# Editing a minibinder against the ATP synthase epsilon chain

Our target was the ATP synthase epsilon chain from Pseudomonadota.

Target sequence: MAMTIHVDIVSAEESIYSGLVEAVIASAQEGEVGIYPRHAPLLTRLKAGEVRLLKDGKEEQFYISGGILEVQPHIVTILADTALRADDVNEAAALEAKVSAEKALSDKSAKLDFAEAQVQLAEAMAQLRAIERARKTRKH

Starting minibinder: MAELARLLTQVVKFFLKVKKEAKEVGEEIDEFDDIRRRLKRLRRRVARAIDSGGDSEADRRAQREVERELRRLRARLRRLEREVDRARQ

Co-folded model of the target and the binder:
């Protein structure tokens, strides 16, 4: 049997996922991390980005706006501010947010907002990448 | 820090459980909005503590304050769950 680890993806709004998976791949502050069963304990901050769950040779993709990754030997928890399945991400809204952030970064009158615009752009790009990967995964 | 993050996670999961149970019996509990806001603030404080390394006296004090608030929220949720259970009967 394939070894599995229980993963929960939750926010204070709802539980987005709860189940057994073979791997969890997430964007930690220092870079991408892959968590497999019996992984050493780990506590780290997650960047806005994609979370990928591997089960039975397939991936399920989620967007998170940021959060905390806690790893224990038998359970992984992602506690997010906002979490969505990639299928539920609104592509039009993400594209609009990307365009708005790009405009703010190029506009001299908005230079005091550059850090906020950079965060907004990173979030929009993470959402768009999650949508793109979900579309590739669902292709027949 | 791992114990604090685990406590936070447990309280969030418990909150979601009680909220689901209240919905199942049709209970409208006004306290849920306040608890949700407090949990969101606490998550941000824990995330900040992870970034700082958590070793200074100020960091340890902040962690104890977060722990105390989490324990208070857990106690509130235990009381609310008993209310939900009584309504279920």
């Amino acid at each position: 049997m394939a070894m599995t680890i229980h993963v929960d993806i939750v926010s204070a709004e709802e539980s987005i996922y709860s189940g057994l998976v073979e791997a969890v791949i997430a964007s930690a502050q220092e870079g991408e991390v892959g968590i497999y069963p019996r992984h050493a304990p780990l506590l780290t901050r997650l960047k806005a980005g994609e979370v990928r769950l591997l089960k039975d040779g397939k991936e399920e993709q989620f967007y998170i706006s940021g959060g905390i990754l806690e790893v224990q030997p038998h359970i992984v928890t992602i506690l997010a501010d906002t979490a969505l399945r990639a299928d539920d991400v609104n592509e039009a809204a993400a594209l609009e947010a990307k365009v708005s952030a790009e405009k703010a970064l190029s506009d001299k009158s908005a230079k005091l907002d550059f850090a906020e615009a950079q965060v907004q752009l990173a979030e929009a790009m993470a959402q768009l990448r999650a949508i793109e990967r979900a579309r590739k995964t669902r292709k027949h | 820090m791992a114990e604090l993050a685990r406590l936070l996670t447990q309280v969030v999961k418990f909150f979601l459980k009680v909220k689901k149970e209240a919905k199942e019996v049709g209970e409208e509990i006004d306290e849920f909005d306040d608890i949700r806001r407090r949990l969101k603030r606490l998550r941000r404080r824990v995330a900040r503590a992870i970034d700082s390394g958590g070793d200074s006296e100020a960091d340890r004090r902040a962690q104890r304050e977060v722990e105390r608030e989490l324990r208070r929220l857990r106690a509130r949720l235990r009381r609310l769950e008993r209310e939900v259970d009584r309504a279920r009967q």

Every structure and outcome here was a computer prediction, and none came from the lab.

## Around the target's Asp81, Val10 and Leu79

Let's begin on the binder's second helix, with Arg44→His. Owing to this edit, the complex was predicted to be neither stronger nor weaker, so the starting design remained the running best. The arginine had only grazed Asp81, in a target loop, and the histidine did the same. With so little contact, there was probably little to lose.

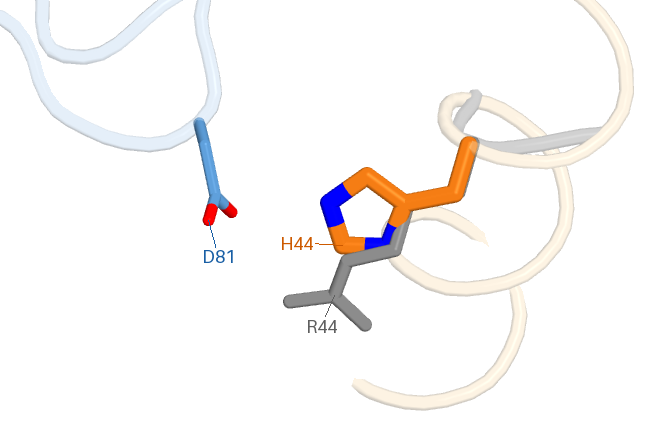
Arg44→His beside the target's Asp81, with the old side chain in gray, the new one in orange and the target's residues in blue. Only one of the repeated predictions is pictured each time, with dashes for its possible hydrogen bonds; only those that persist from model to model count as bonds in the text.

On the first helix, the Leu16→Ile variant kept roughly the predicted strength of the running best and was set aside. Leucine had rested on the target's Val10, Glu14 and Ser15, and isoleucine let go of Ser15. Elsewhere, the binder's Arg6 lost its salt bridge to the target's Glu70, while its Thr9 gained a hydrogen bond there. The binder's Phe15 and Arg43 also settled against the target's Ala12 and Ala80, respectively. Gains and losses may have cancelled.

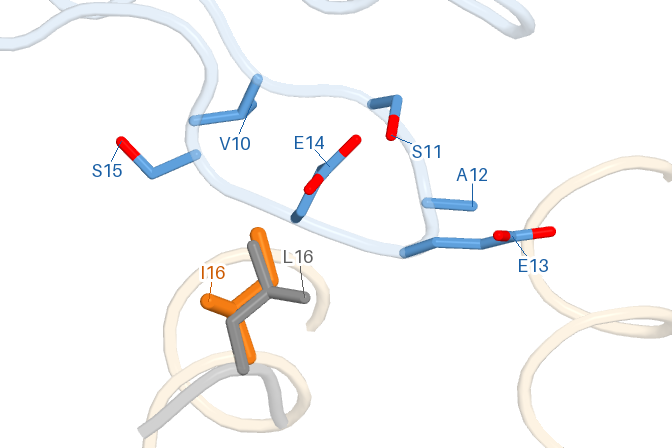
Leu16→Ile beside the target's stretch from Val10 to Ser15.

If the binder underwent Leu8→Ile, on the same helix, its complex was expected to form about as readily, and the edit was not kept. Both isomers lay against the target's Leu79, a hydrophobic partner that apparently accepted either shape. The binder's Arg43 again picked up the target's Ala80, with no evident benefit.

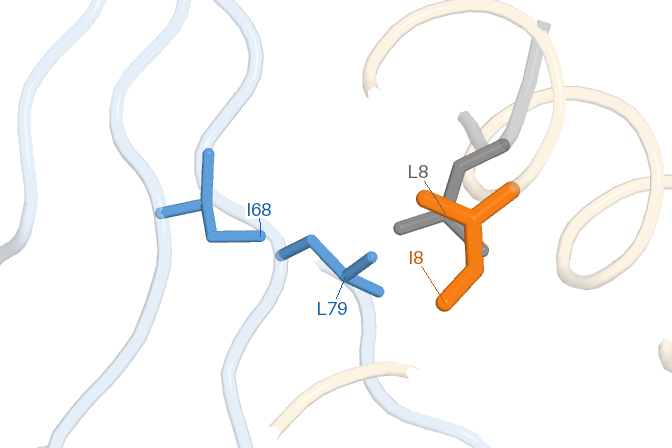
Leu8→Ile with the target's Ile68 and Leu79.

## At the target's Ala12 and Leu43

Under Phe15→Lys, still on the first helix, predicted binding was far worse, and the edit was dropped. The phenylalanine had merely brushed the target's Ala12, yet with lysine the binder could not be placed on the target with any confidence. So faint a contact hardly explained that. Perhaps the ring helped hold the binder's own helices together, a job that would suit a charged side chain poorly.

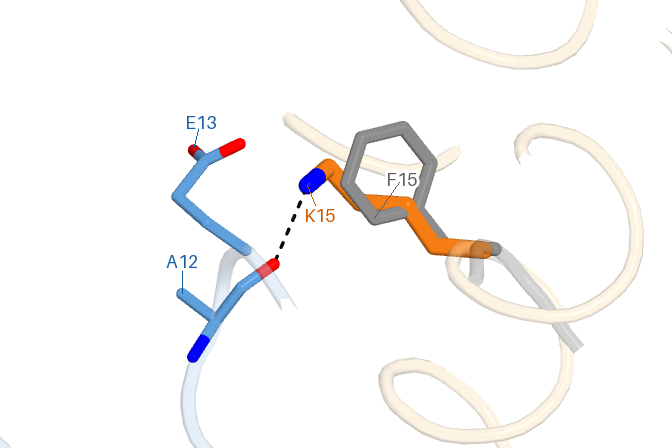
Phe15→Lys near the target's Ala12 and Glu13.

Now to the binder's N-terminus. Owing to Met1→Phe, the modelled complex weakened, so methionine stayed. Both side chains made only glancing contact with the target's Leu43, but in the variant the binder's Ile50 came away from the target's Thr44. A rigid ring may have fitted this corner less comfortably than a flexible chain.

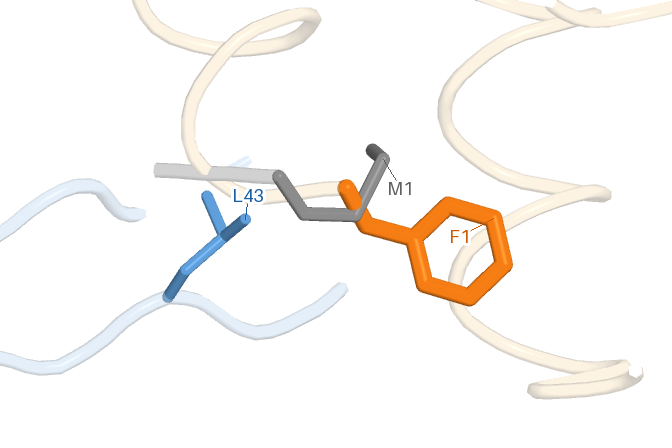
Met1→Phe beside the target's Leu43.

The Phe15→Leu variant roughly matched the running best in predicted strength and did not replace it. Leucine skimmed the target's Ala12 just as phenylalanine had. The binder's Leu16 gained contact with the target's Glu13, while its Lys19 lost a hydrogen bond to that residue's backbone. Put this beside the lysine result, and you can infer that position 15 needed hydrophobic character but could do without a ring.

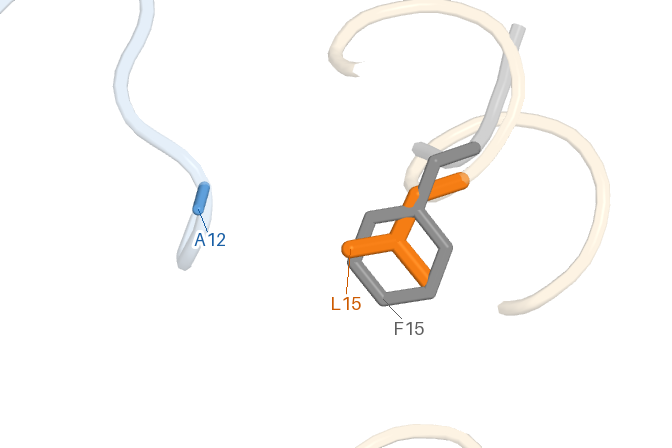
Phe15→Leu beside the target's Ala12.

## Over the target's Ile68

If the binder underwent Ala5→Val, early in the first helix, its complex was predicted to form more readily, and this variant became the running best. Alanine had reached only the target's Leu43. Valine held that contact and extended to Ile68 and Glu70, so its extra methyl groups plausibly filled spare room on a largely hydrophobic patch. Meanwhile, the binder's Thr9 left the target's Thr77, and its Arg43 met the target's Ala80.

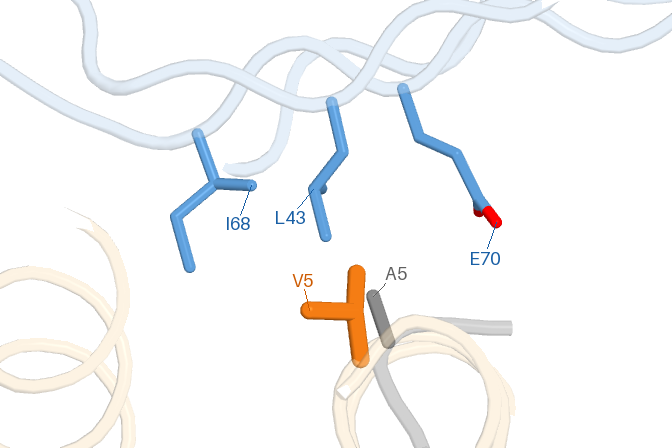
Ala5→Val among the target's Leu43, Ile68 and Glu70.

With Val5 carried forward, we come to Val46→Tyr on the second helix. Under this edit, predicted binding was worse, and valine was retained. Tyrosine still leaned on the target's Ile68, but the binder's Arg43 lost the target's Ala80, and its Ile50 lost the target's Thr44. Notice that these neighbors sat a helical turn to either side, which suggested that the bulky ring disturbed how the helix lay.

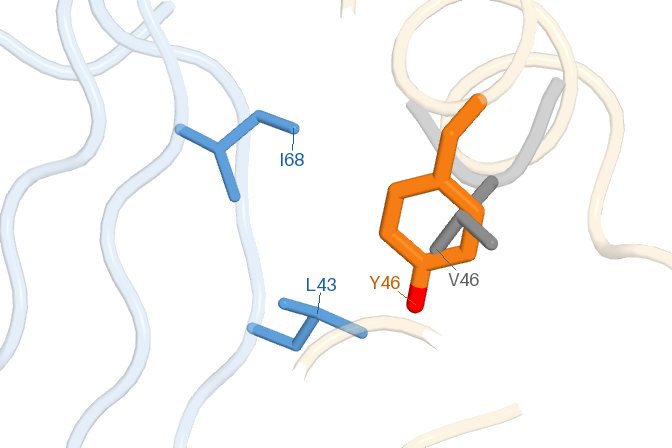
Val46→Tyr with the target's Leu43 and Ile68.

## From the target's Asp8 to Glu13

Owing to Lys19→Arg, on the first helix, the complex showed no real change in predicted strength, and lysine stayed. Either side chain donated a hydrogen bond to the backbone of the target's Glu13, as you might expect of long, positively charged residues. The binder's Arg36 stopped packing against Glu13, at no apparent cost.

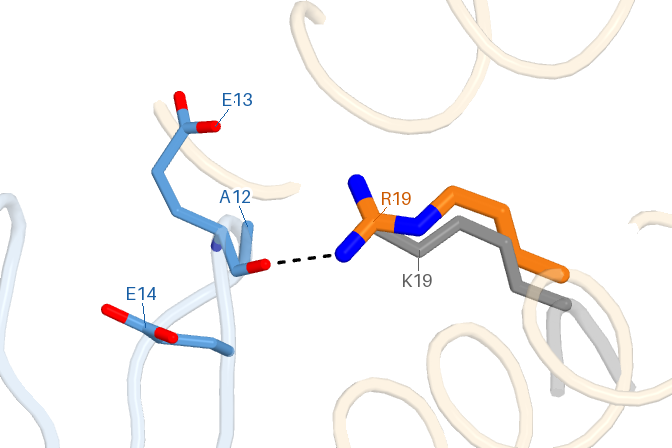
Lys19→Arg near the target's Ala12, Glu13 and Glu14.

The Arg36→His variant, altered on the second helix, lost predicted strength against the running best and was discarded. Arginine had lain across the target's Ala12 and Glu13 and formed a salt bridge with the glutamate. Histidine kept the packing but not the bridge, and the binder's Lys19 also lost its hydrogen bond to Glu13. Being shorter and mostly uncharged, histidine was probably a poorer partner for this acidic loop.

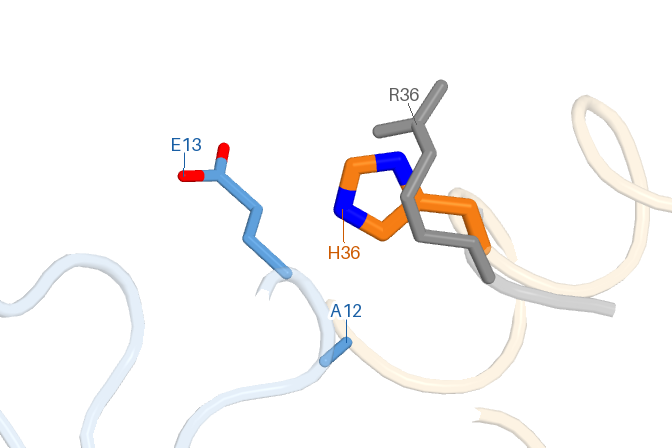
Arg36→His against the target's Ala12 and Glu13.

If the binder underwent Lys13→Leu, on the first helix, its complex was expected to form less readily, so this edit was dropped too. Lysine had both packed and formed a salt bridge with Asp8, on a target strand. Leucine gave that up for a faint touch on the target's Val10, and the binder's Leu16 slipped off the target's Ser15. The likely lesson was that a hydrophobic side chain could not stand in for this charge pair.

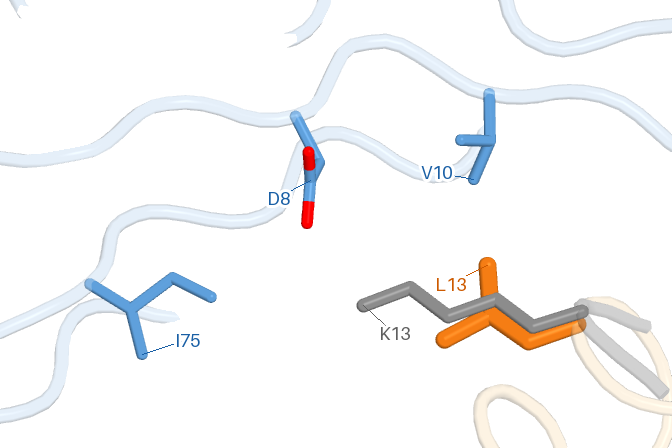
Lys13→Leu with the target's Asp8, Val10 and Ile75.

## Between the target's Leu43 and Ile68

Under Ile50→Glu, late in the second helix, predicted binding was far worse, and isoleucine stayed. It had spanned the target's Leu43, Thr44 and Ile68, whereas glutamate held on to Thr44 alone. Look at which partners went missing: the hydrophobic ones. A carboxylate is costly to strip of water, and that patch presumably offered nothing in return.

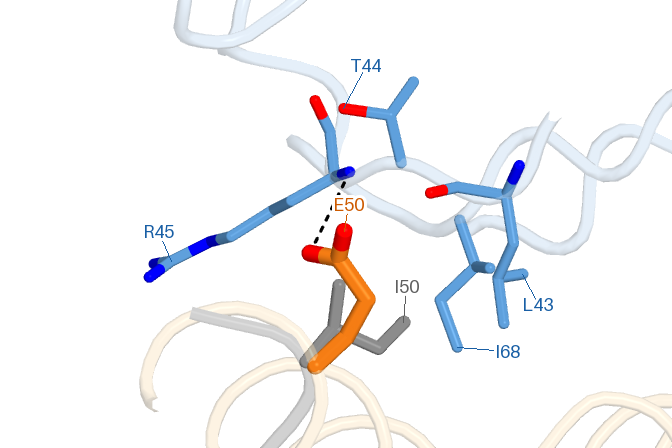
Ile50→Glu among the target's Leu43, Thr44, Arg45 and Ile68.

Owing to Ala2→Ser, at the start of the first helix, the modelled complex stayed about as strong as before, and the running best stood. Both small residues sat just within reach of the target's Leu43 and Glu70, so the added hydroxyl seemed to have little to do. Farther off, the binder's Arg36 again lost its packing on the target's Glu13.

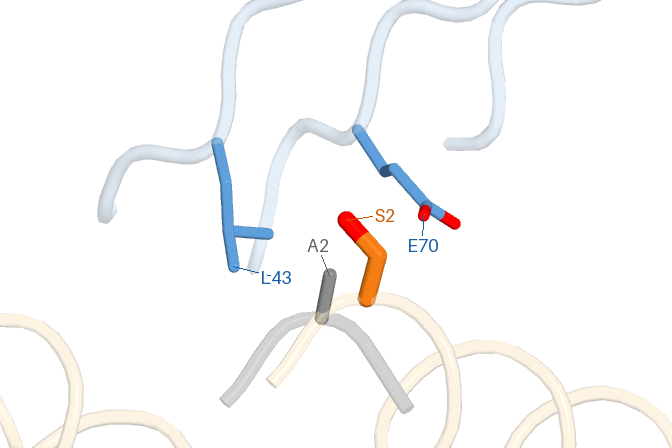
Ala2→Ser near the target's Leu43 and Glu70.

The Val46→Leu variant more or less kept the predicted strength of the running best and was not adopted. Valine had sat firmly on the target's Ile68, while leucine made lighter contact, despite being larger. Unlike tyrosine, however, it cost its neighbors nothing. The position appeared to tolerate a modest aliphatic side chain without rewarding extra size.

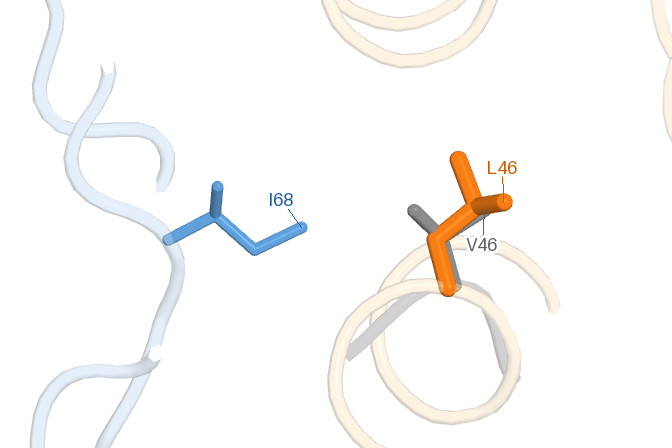
Val46→Leu beside the target's Ile68.

If the binder underwent Met1→Ile, its complex was predicted to form less readily, and methionine again remained. In the running best it now packed against the target's Leu43, which isoleucine only grazed. The binder's Arg36 also lost its packing on the target's Glu13, though that had been harmless before. With both phenylalanine and isoleucine falling short, methionine's flexible, unbranched chain may have been what suited this spot.

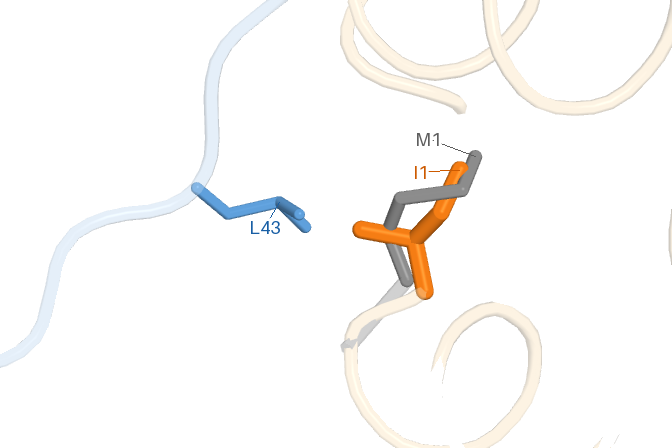
Met1→Ile beside the target's Leu43.

## Around the target's Asp81 and Glu13

Under Arg43→Ile, on the second helix, predicted binding was better, and the variant became the running best. Arginine had lain along the target's Leu79, Ala80 and Asp81, with a salt bridge to the aspartate. Isoleucine kept only Leu79 and Ala80, but the binder's Lys40 took over, forming a salt bridge with Asp81 and hydrogen bonds to its backbone and to the target's Thr82. The binder's Lys13 lost its packing on the target's Asp8 but kept that salt bridge. Plausibly, isoleucine suited the hydrophobic surface while leaving the polar loop free for lysine.

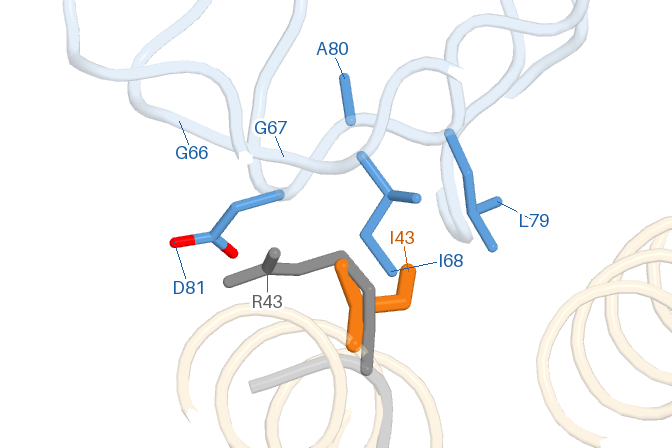
Arg43→Ile with the target's Ile68, Leu79, Ala80 and Asp81.

With Val5 and Ile43 both in place, the next edit was Arg44→Asn. Owing to it, the complex was predicted to be little changed, and arginine stayed. By this point Arg44 had a salt bridge with the target's Asp81, and asparagine preserved only the packing. The binder's Lys40 shifted its own packing from the target's Glu13 to Asp81. Because Lys40 already paired with that aspartate, another positive charge may have been dispensable.

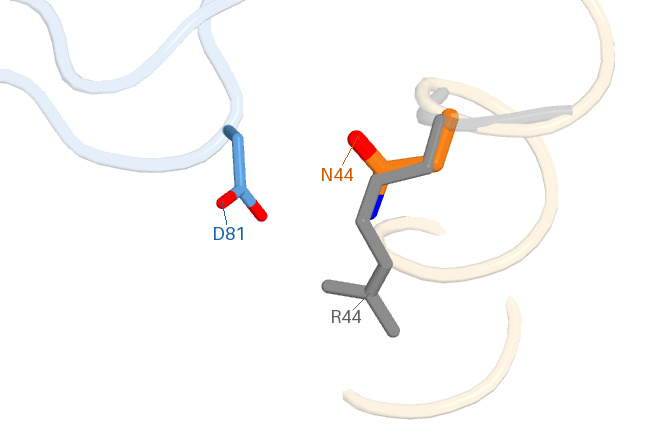
Arg44→Asn beside the target's Asp81.

Tried again in this new background, the Lys19→Arg variant kept about the predicted strength of the running best and was left behind. Arginine reproduced lysine's hydrogen bond to the backbone of the target's Glu13, and nothing else shifted. Once more, either donor seemed to serve.

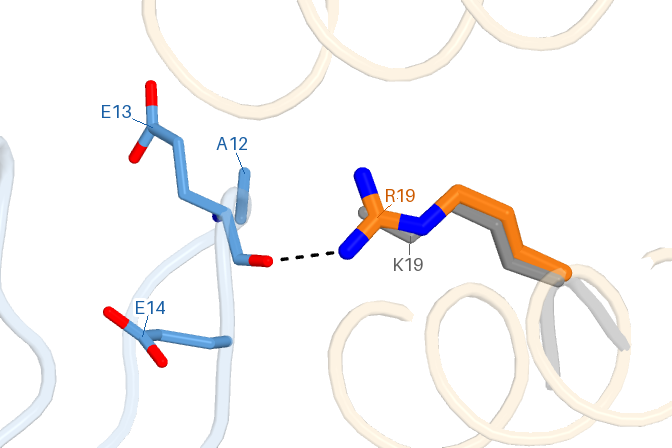
Lys19→Arg in the Val5 and Ile43 background, near the target's Ala12, Glu13 and Glu14.

## The whole interface

The best design overall carried Ala5→Val/Arg43→Ile. It was predicted to bind far better than the starting design, and its interface was modelled with confidence.

Final sequence: MAELVRLLTQVVKFFLKVKKEAKEVGEEIDEFDDIRRRLKRLIRRVARAIDSGGDSEADRRAQREVERELRRLRARLRRLEREVDRARQ

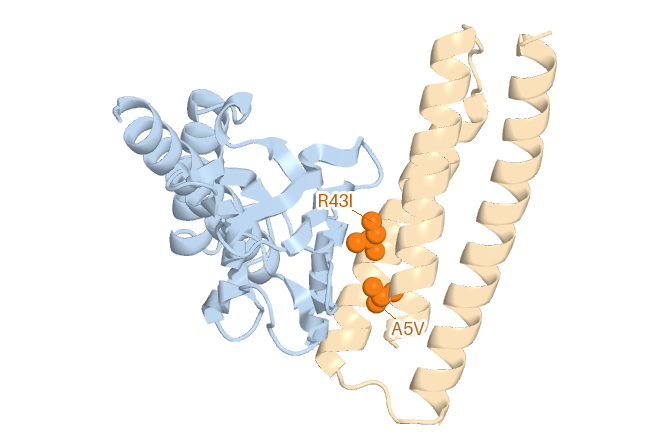
The whole final complex, with the target in pale blue, the binder in pale orange and the changed side chains, Val5 and Ile43, as orange spheres.

So what did this target want? The predictions favored aliphatic side chains over its Leu43, Ile68 and Leu79. On the binder, that meant valine rather than alanine at position 5, isoleucine rather than arginine at 43, isoleucine at 50 and methionine at 1. Valine or leucine served at 46, and leucine or isoleucine at 8 and 16. Position 15 favored a hydrophobic residue even though it scarcely met the target.

Around that center, the predictions favored long, positive side chains facing the target's acids: Lys13 at Asp8, Arg36 at Glu13, Lys40 reaching both Glu13 and Asp81, and lysine or arginine at 19 for the Glu13 backbone. The binder's Arg6 and Asp51 also formed salt bridges, with the target's Glu70 and Arg45, but were never edited. Positions 2 and 44 accepted the substitutions tried.

Above all, the predictions argued against putting glutamate at binder position 50 or lysine at 15. They also disfavored a bulky ring at 46, phenylalanine or isoleucine at 1, and giving up the positive charge at 13 or 36.